# Reshaping a nanobody against an ASCH domain protein

The target was an ASCH domain-containing protein from Microbacteriaceae, possibly a single domain of it. The site lay across several strands and nearby loops, where nonpolar side chains sat alongside a histidine and arginines.

Target sequence: MRVAPDYTVESFGDSPRLADALLREVTHGAKRATAELATAFHADGDQLPRIGSHWIACDGRGHPAIIMRSTELRLATFNEVDEAFAYDEGEDDRTLASWRREHRRYWERTCAARGVEWSEDDEIVLERFRVVWPPEFAD

Starting nanobody: EVQLVESGGGLVQPGRSLTLSCAASGFTFSVLFMGWYRQAPGKQRELVAAIIAGSIYYADSVKGRFTISRDNAKNSIYLQMNSLRPEDTALYYCAARVADPNDVVYWGQGTQVTVSS

Co-folded model of the target and the binder:
């Protein structure tokens, strides 16, 4: 039996620049959801999040910036993601079209970096969250 | 049961220093955050300083004057307050946020700091 970690400490995205950009969308924009391939959690040896899980999100230099708490989780494939989730993820123009374009580009890149080919049938962990700290960014 | 016990408050003259202590016990979840908040009469409670995942945060109003530190062996945090000003007068609370699925924050009872000539 494994004792699950109480929380995660990670940055958004796959680069320091992207981490800063996505963090800024949480702190200064409307980003309140995030999506990641289930296989990416396996590749990193990470547990999947659970409702109520905490994530300390770091900036591009690895410094803790905010604490988030998962409020909703589901599994979906690329084509099952809907306009409501794309809107809540709060990136770019918040449309499903831009969401699909940017996440295809992102997952093709991250999968290639792991030596695998991305597929639209791959499972995606869709997570909604609230910011709980610091007070100036908290929901 | 979790307990946070503050000490070290008092009445001091402007320009002087105080050290606040917070002794913590009874955590059953990992601590995400420990820090100090303060509340002056008629004002909202504000975050003063915190330790989060080994990194330190300070409010702009205290940066350069206050120092937060932690003693893991004693399970305590401290707030060294230098160059105190009348506007630092407040009830100072120790707080800890833990990785409980119910999103729990524990608070101490507070220790009063009064800066007056």
């Amino acid at each position: 039996m494994r004792v699950a970690p109480d929380y995660t400490v990670e940055s958004f995205g796959d680069s320091p620049r992207l981490a800063d950009a996505l963090l800024r969308e949480v702190t200064h924009g409307a980003k309140r959801a995030t999506a990641e391939l289930a296989t990416a959690f396996h590749a990193d040896g990470d547990q999947l999040p659970r409702i109520g899980s905490h994530w300390i999100a770091c900036d591009g230099r690895g410094h803790p910036a905010i604490i988030m708490r998962s409020t909703e989780l589901r599994l979906a494939t690329f084509n099952e993601v809907d306009e409501a989730f794309a809107y809540d993820e709060g990136e770019d123009d918040r449309t499903l079209a831009s969401w699909r374009r940017e996440h295809r580009r992102y997952w093709e890149r991250t999968c290639a970096a792991r030596g695998v080919e991305w597929s639209e049938d791959d499972e995606i962990v869709l997570e909604r969250f609230r910011v709980v700290w610091p007070p100036e960014f908290a929901d | 049961e979790v307990q946070l016990v503050e000490s070290g408050g008092g009445l001091v003259q402007p320009g002087r220093s105080l050290t606040l202590s917070c002794a913590a016990s009874g955590f059953t979840f990992s601590v995400l955050f420990m820090g100090w908040y303060r509340q002056a009469p008629g004002k909202q409670r504000e975050l003063v300083a915190a330790i989060i995942a080994g990194s330190i945060y300070y409010a702009d109003s205290v940066k350069g004057r206050f120092t937060i530190s932690r003693d893991n062996a004693k399970n305590s945090i401290y707030l060294q307050m230098n160059s105190l000003r009348p506007e630092d007068t407040a009830l100072y609370y120790c707080a800890a946020r833990v990785a409980d699925p119910n999103d729990v924050v524990y608070w101490g009872q507070g220790t009063q700091v009064t800066v007056s000539s």

All structures and binding outcomes here were computed, not measured. Numbering runs sequentially along each chain rather than following an antibody scheme. Every swap was made in the nanobody, on the best version so far, called the working design.

## Step 1: S30R, L32V, F33Y, I52R

In CDR1, Ser30 hydrogen-bonded to target Asp6, Leu32 lay against target Tyr7, His54, Ile56 and Ile67, and Phe33 met target Ile67 and Trp133. In CDR2, Ile52 touched target Ile56, Pro64, Ile67 and Trp133.

Replacing all four made predicted binding far weaker, and no reliable complex emerged. Arginine at 52 may have put a charge into a nonpolar patch, though any of the swaps could have contributed.

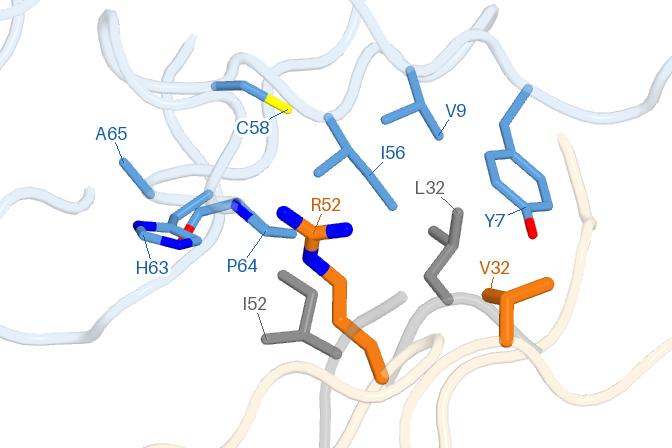
I52R and L32V are overlaid on the starting pose, with old side chains gray, new ones orange and target residues, including Tyr7, Ile56 and Pro64, blue. Each close-up shows one of several predicted models, with close polar atoms joined by dashes; the text goes by what most predictions agree on, which may be fewer bonds.

## Step 2: L32I, D103E

Leu32 became its isomer, and CDR3's Asp103, which hydrogen-bonded to target His54 and touched Arg69 and Val132, grew by one carbon.

The pair came out far behind in the prediction and could not be placed with confidence. Both swaps preserved chemical character, suggesting that shape mattered at one or both positions.

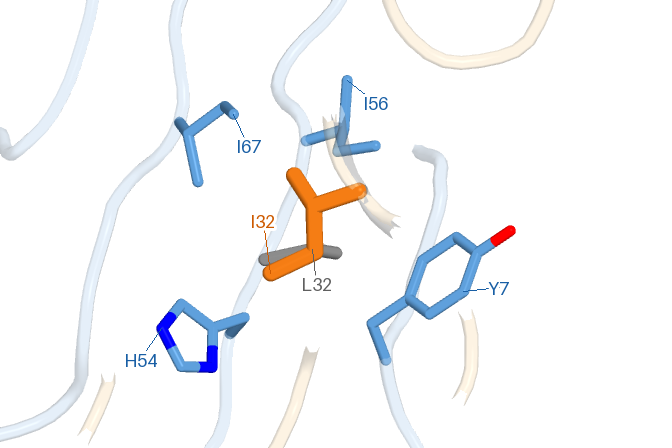
L32I is overlaid on the starting pose beside target Tyr7, His54, Ile56 and Ile67.

## Step 3: S55R, R97L, V104E

CDR2's Ser55 rested on target Pro64. In CDR3, Arg97 hydrogen-bonded to the backbone of target Val132, while Val104 had no lasting contact.

Predicted binding was reduced. In a shifted pose, Arg55 bonded to the backbone of target Gly62, Leu97 met target Ile67, and Asp103 gained salt bridges to target Arg69 and Arg130. Ile52 lost target Ile67, and Glu104 found no steady partner. These contacts did not clearly explain the decline.

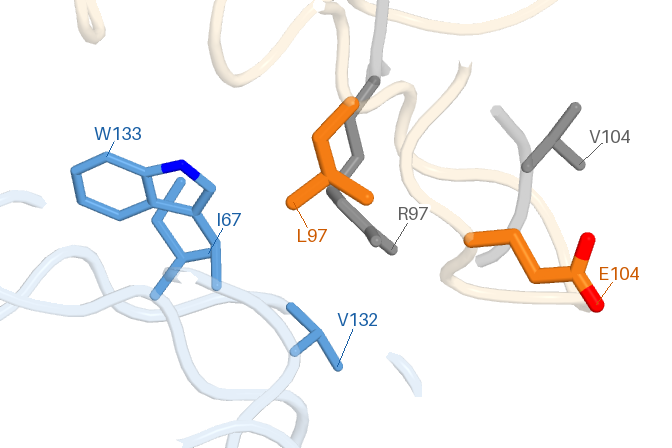
R97L and V104E appear with target Ile67, Val132 and Trp133.

## Step 4: L32V, D100S

This step shortened Leu32, with its four target neighbors, and neutralized CDR3's Asp100, which only grazed target Gly52 and His54.

The combination was computed to be highly unfavorable and left the binding mode uncertain. Since Asp100 touched so little, valine's shorter reach was the likelier cause, although a changed CDR3 shape was also possible.

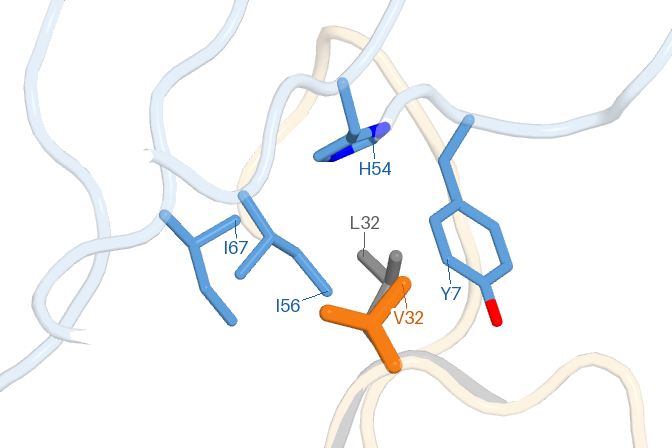
L32V is superimposed on the starting pose among target Tyr7, His54, Ile56 and Ile67.

## Step 5: A53G, S55L, R97L

CDR2's Ala53 brushed target Ile56 and Pro64, Ser55 touched that same proline, and Arg97 held target Val132.

Predicted binding was stronger, and all three swaps entered the working design. Leu55 spanned target Val9 and Pro64, Leu97 met target Trp133, and Gly53 made only faint contact. Asp103 again formed salt bridges to target Arg69 and Arg130. Removing Arg97 may have freed it to do so, but step 3 showed that those bridges alone did not ensure a gain. The added nonpolar packing plausibly helped.

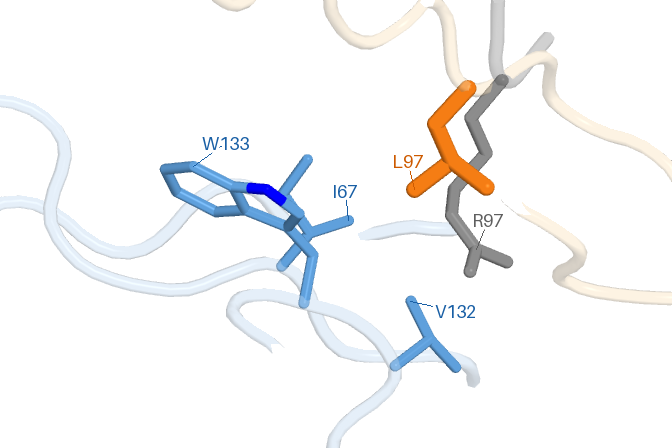
R97L is shown beside target Ile67, Val132 and Trp133.

## Step 6: L32Y, I52F

Aromatic rings replaced Leu32, then against target Tyr7, His54 and Ile67, and Ile52, against target Ile56, Pro64 and Trp133.

The swaps were predicted to diminish binding sharply, and no dependable pose was found. The rings may have been too bulky for these close-fitting positions.

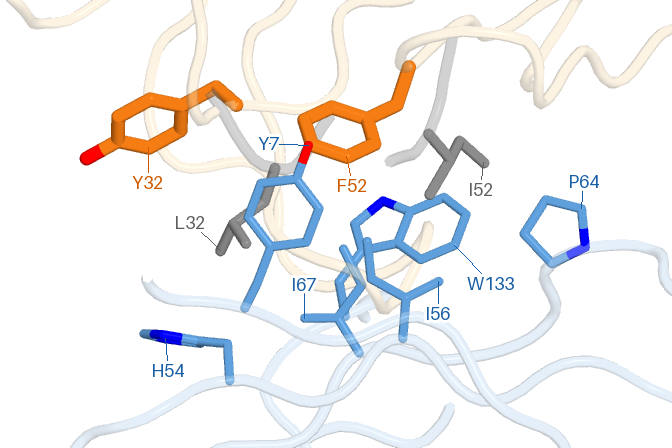
L32Y and I52F are overlaid on the preceding pose near target Tyr7, Ile56, Ile67 and Trp133.

## Step 7: L32D, L55Y, P101L, D103G

Besides Leu32, this step changed Leu55, on target Val9 and Pro64, CDR3's Pro101, which skimmed target Arg69, and the salt-bridging Asp103.

Predicted binding was much weaker, with no trustworthy complex. Glycine cannot form salt bridges, and burying aspartate at 32 would probably be costly.

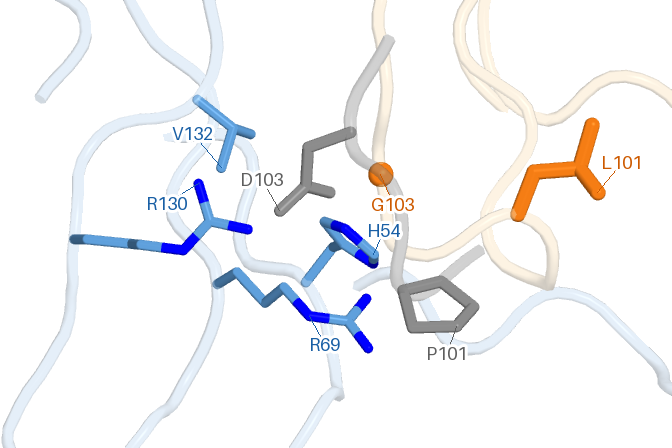
D103G and P101L appear with target His54, Arg69, Arg130 and Val132.

## Step 8: L32D, I52P, L97Y, P101S

Leu32 and Ile52 covered the site's nonpolar center, Leu97 leaned on target Trp133, and Pro101 lightly touched target Arg69.

This variant fell far behind in the prediction, its placement unresolved. A charge at 32 and a backbone-restricting proline at 52 were both plausible causes.

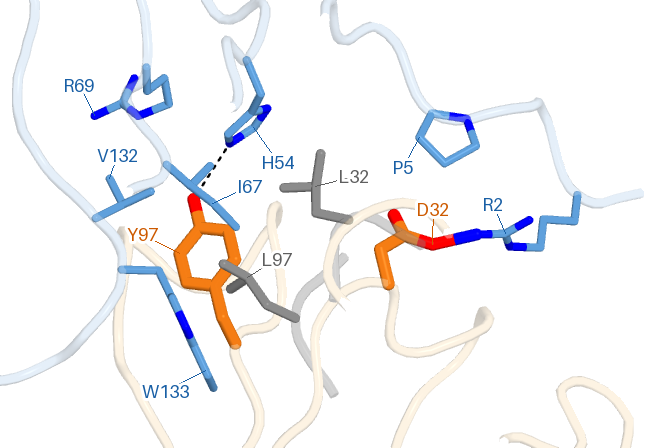
L97Y and L32D are shown near target His54, Ile67, Arg69 and Trp133.

## Step 9: F29Y, V105I

CDR1's Phe29 had no consistent target contact, and CDR3's Val105 just reached target Trp133.

Predicted binding was improved, and both swaps were kept. Tyr29 still lacked a steady partner, while Ile105 brushed target Trp133 and Pro135. Such small contact changes left the gain unexplained.

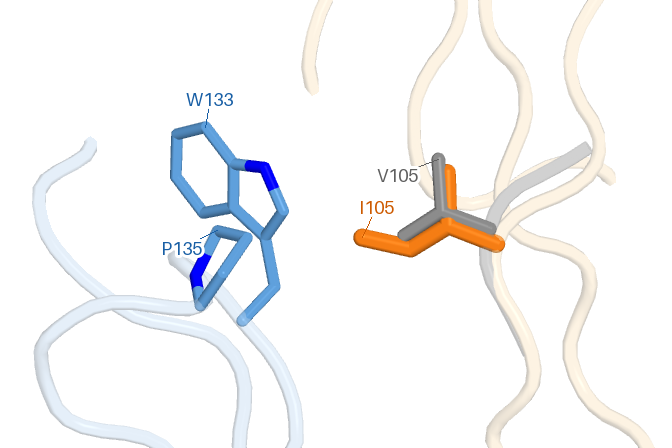
V105I is shown with target Trp133 and Pro135.

## Step 10: V31I, F33V, D103W

CDR1's Val31 grazed target Tyr7, Phe33 lay on target Trp133, and Asp103 paired with target Arg69 and Arg130.

These swaps were computed to be strongly unfavorable. The pose moved, with Ile31 reaching target Met1 and Arg2 and Val33 staying on target Trp133. Trp103 lay against target His54 and Arg69. The new contacts probably could not repay the loss of both salt bridges and of framework Tyr37's hydrogen bond to target Trp133.

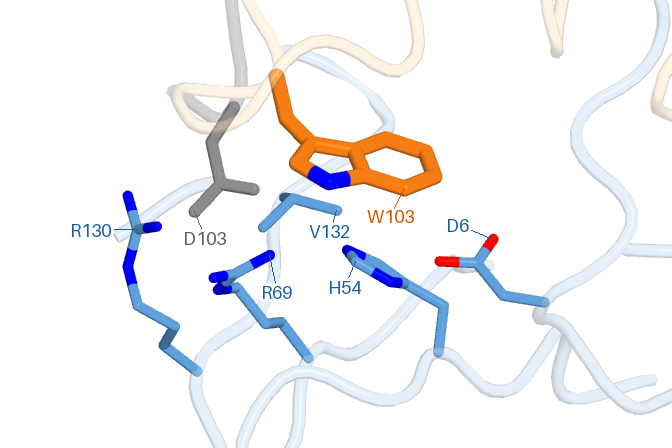
D103W appears among target His54, Arg69, Arg130 and Val132.

## Step 11: F33M, I52V, L55R, Y57V

Phe33 touched target Trp133, Ile52 occupied the nonpolar center, Leu55 rested on target Pro64, and CDR2's Tyr57 had no stable contact.

The variant came out ahead in the prediction and became the working design. Met33 and Val52 kept their predecessors' partners, and Val57 reached target Pro64, though framework Leu47 lost target Trp133. Arg55 lay along target Val9 and Pro64 and hydrogen-bonded to the Gly62 backbone. Its long stem and polar tip seemed suited to that edge, but no swap was tested alone.

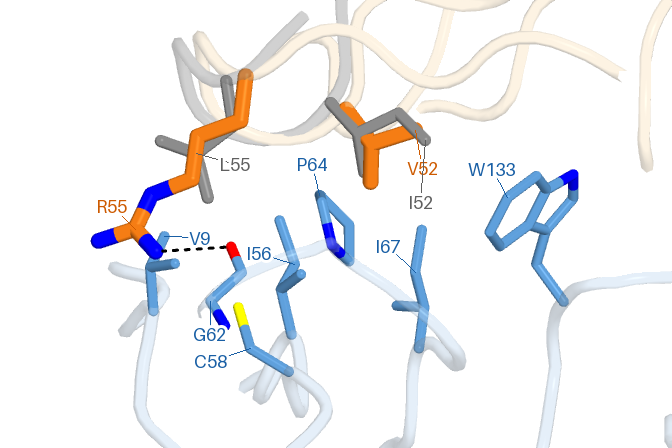
I52V and L55R are shown with target Val9, Ile56, Gly62, Pro64 and Trp133.

## Step 12: L32I, V52W

Leu32 contacted target Tyr7, His54 and Ile67, while Val52 contacted target Ile56, Pro64, Ile67 and Trp133.

Predicted binding was greatly reduced, even though Ile32 added target Ile56 and Trp52 added target Ala65 and Ile66. Ile105, which had settled against target Pro135, lost that contact. The extra contacts may have reflected crowding more than good fit.

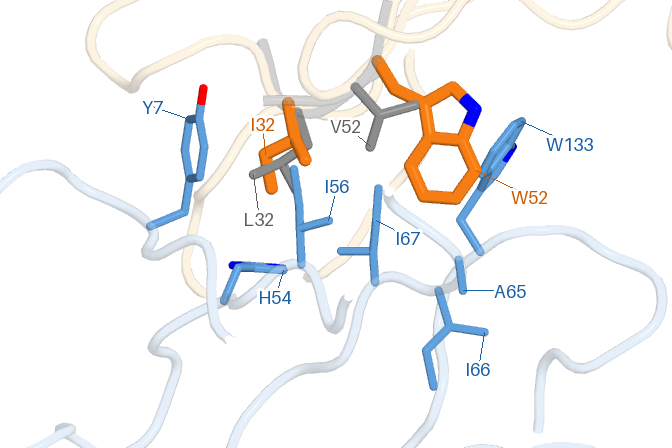
V52W and L32I appear with target Tyr7, Ile56, Ala65, Ile66 and Trp133.

## Step 13: V57F, A99S

Val57 sat against target Pro64, and CDR3's Ala99 against target His54.

The pair was predicted to diminish binding. Ser99 kept its partner, but Phe57 only skimmed the proline, suggesting that the ring fitted less well than compact valine.

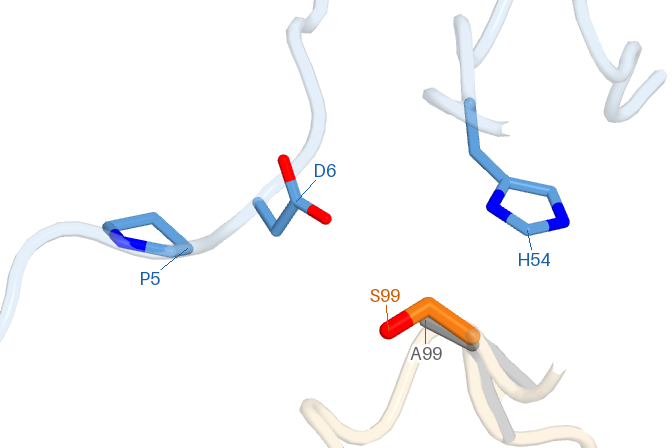
A99S is shown beside target Pro5, Asp6 and His54.

## Step 14: Y29F, M33D, R55K, V57T

Tyr29 by now touched target Pro5, and Met33 lay on target Trp133. Arg55 bonded to target Gly62 and, like Val57, met target Pro64.

Predicted binding was far weaker, and no convincing pose emerged. Aspartate against the target's tryptophan was the most obvious chemical mismatch, though the milder swaps could have added to the loss.

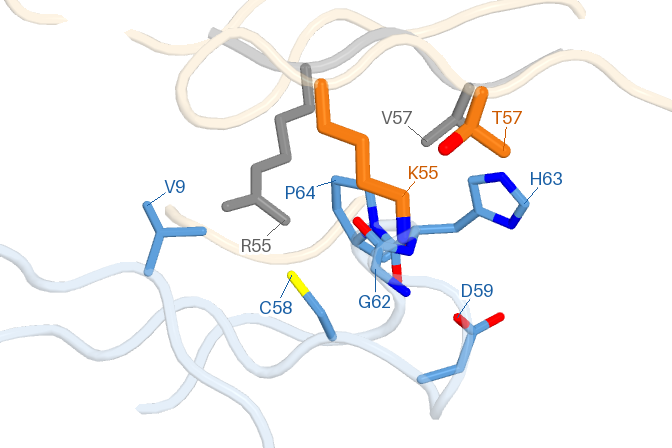
R55K and V57T are overlaid on the preceding pose near target Val9, Gly62 and Pro64.

## Step 15: L32V, V57F

Leu32, on target Tyr7, His54 and Ile67, was shortened, and Val57, on target Pro64, was enlarged.

The result came out far behind in the prediction. Val32 traded target His54 for Ile56, Phe57 had no steady contact, and Leu97 lost target Trp133. The drop exceeded that of step 13, which shared V57F, pointing toward L32V as an added cost.

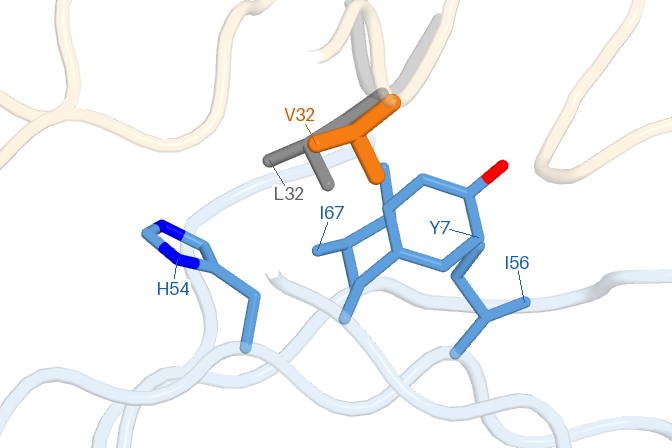
L32V appears with target Tyr7, His54, Ile56 and Ile67.

## What the predictions favored

The best design came from step 11, with predicted binding far stronger than at the start and a confidently modelled interface. It carried F29Y, F33M, I52V, A53G, S55R, Y57V, R97L and V105I.

Final nanobody: EVQLVESGGGLVQPGRSLTLSCAASGFTYSVLMMGWYRQAPGKQRELVAAIVGGRIVYADSVKGRFTISRDNAKNSIYLQMNSLRPEDTALYYCAALVADPNDVIYWGQGTQVTVSS

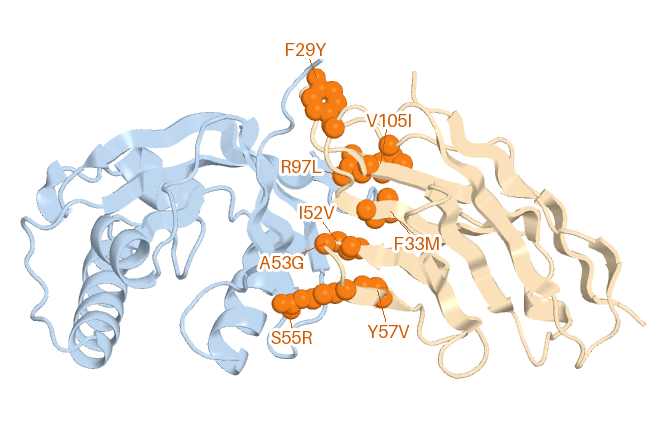
The final complex shows the target in pale blue and the nanobody in pale orange, with side chains that differ from the start as orange spheres.

The predictions favored moderately sized nonpolar side chains over the site's center: leucine at 32 against target Tyr7, His54 and Ile67, valine at 52 against target Ile56, Pro64, Ile67 and Trp133, and Met33 and Leu97 on that same tryptophan. Around them, they favored Asp103 paired with target Arg69 and Arg130, Tyr37 hydrogen-bonded to target Trp133, Arg55 reaching the target's Gly62 backbone, and a compact Val57 on target Pro64.

They disfavored every variant that replaced Leu32 or Asp103, as well as those with a ring or charge at 52, aspartate at 33 or phenylalanine at 57. Because swaps always came in groups, these preferences remained inferences, but together they suggested that fit and charge pairing mattered more than simply adding contacts.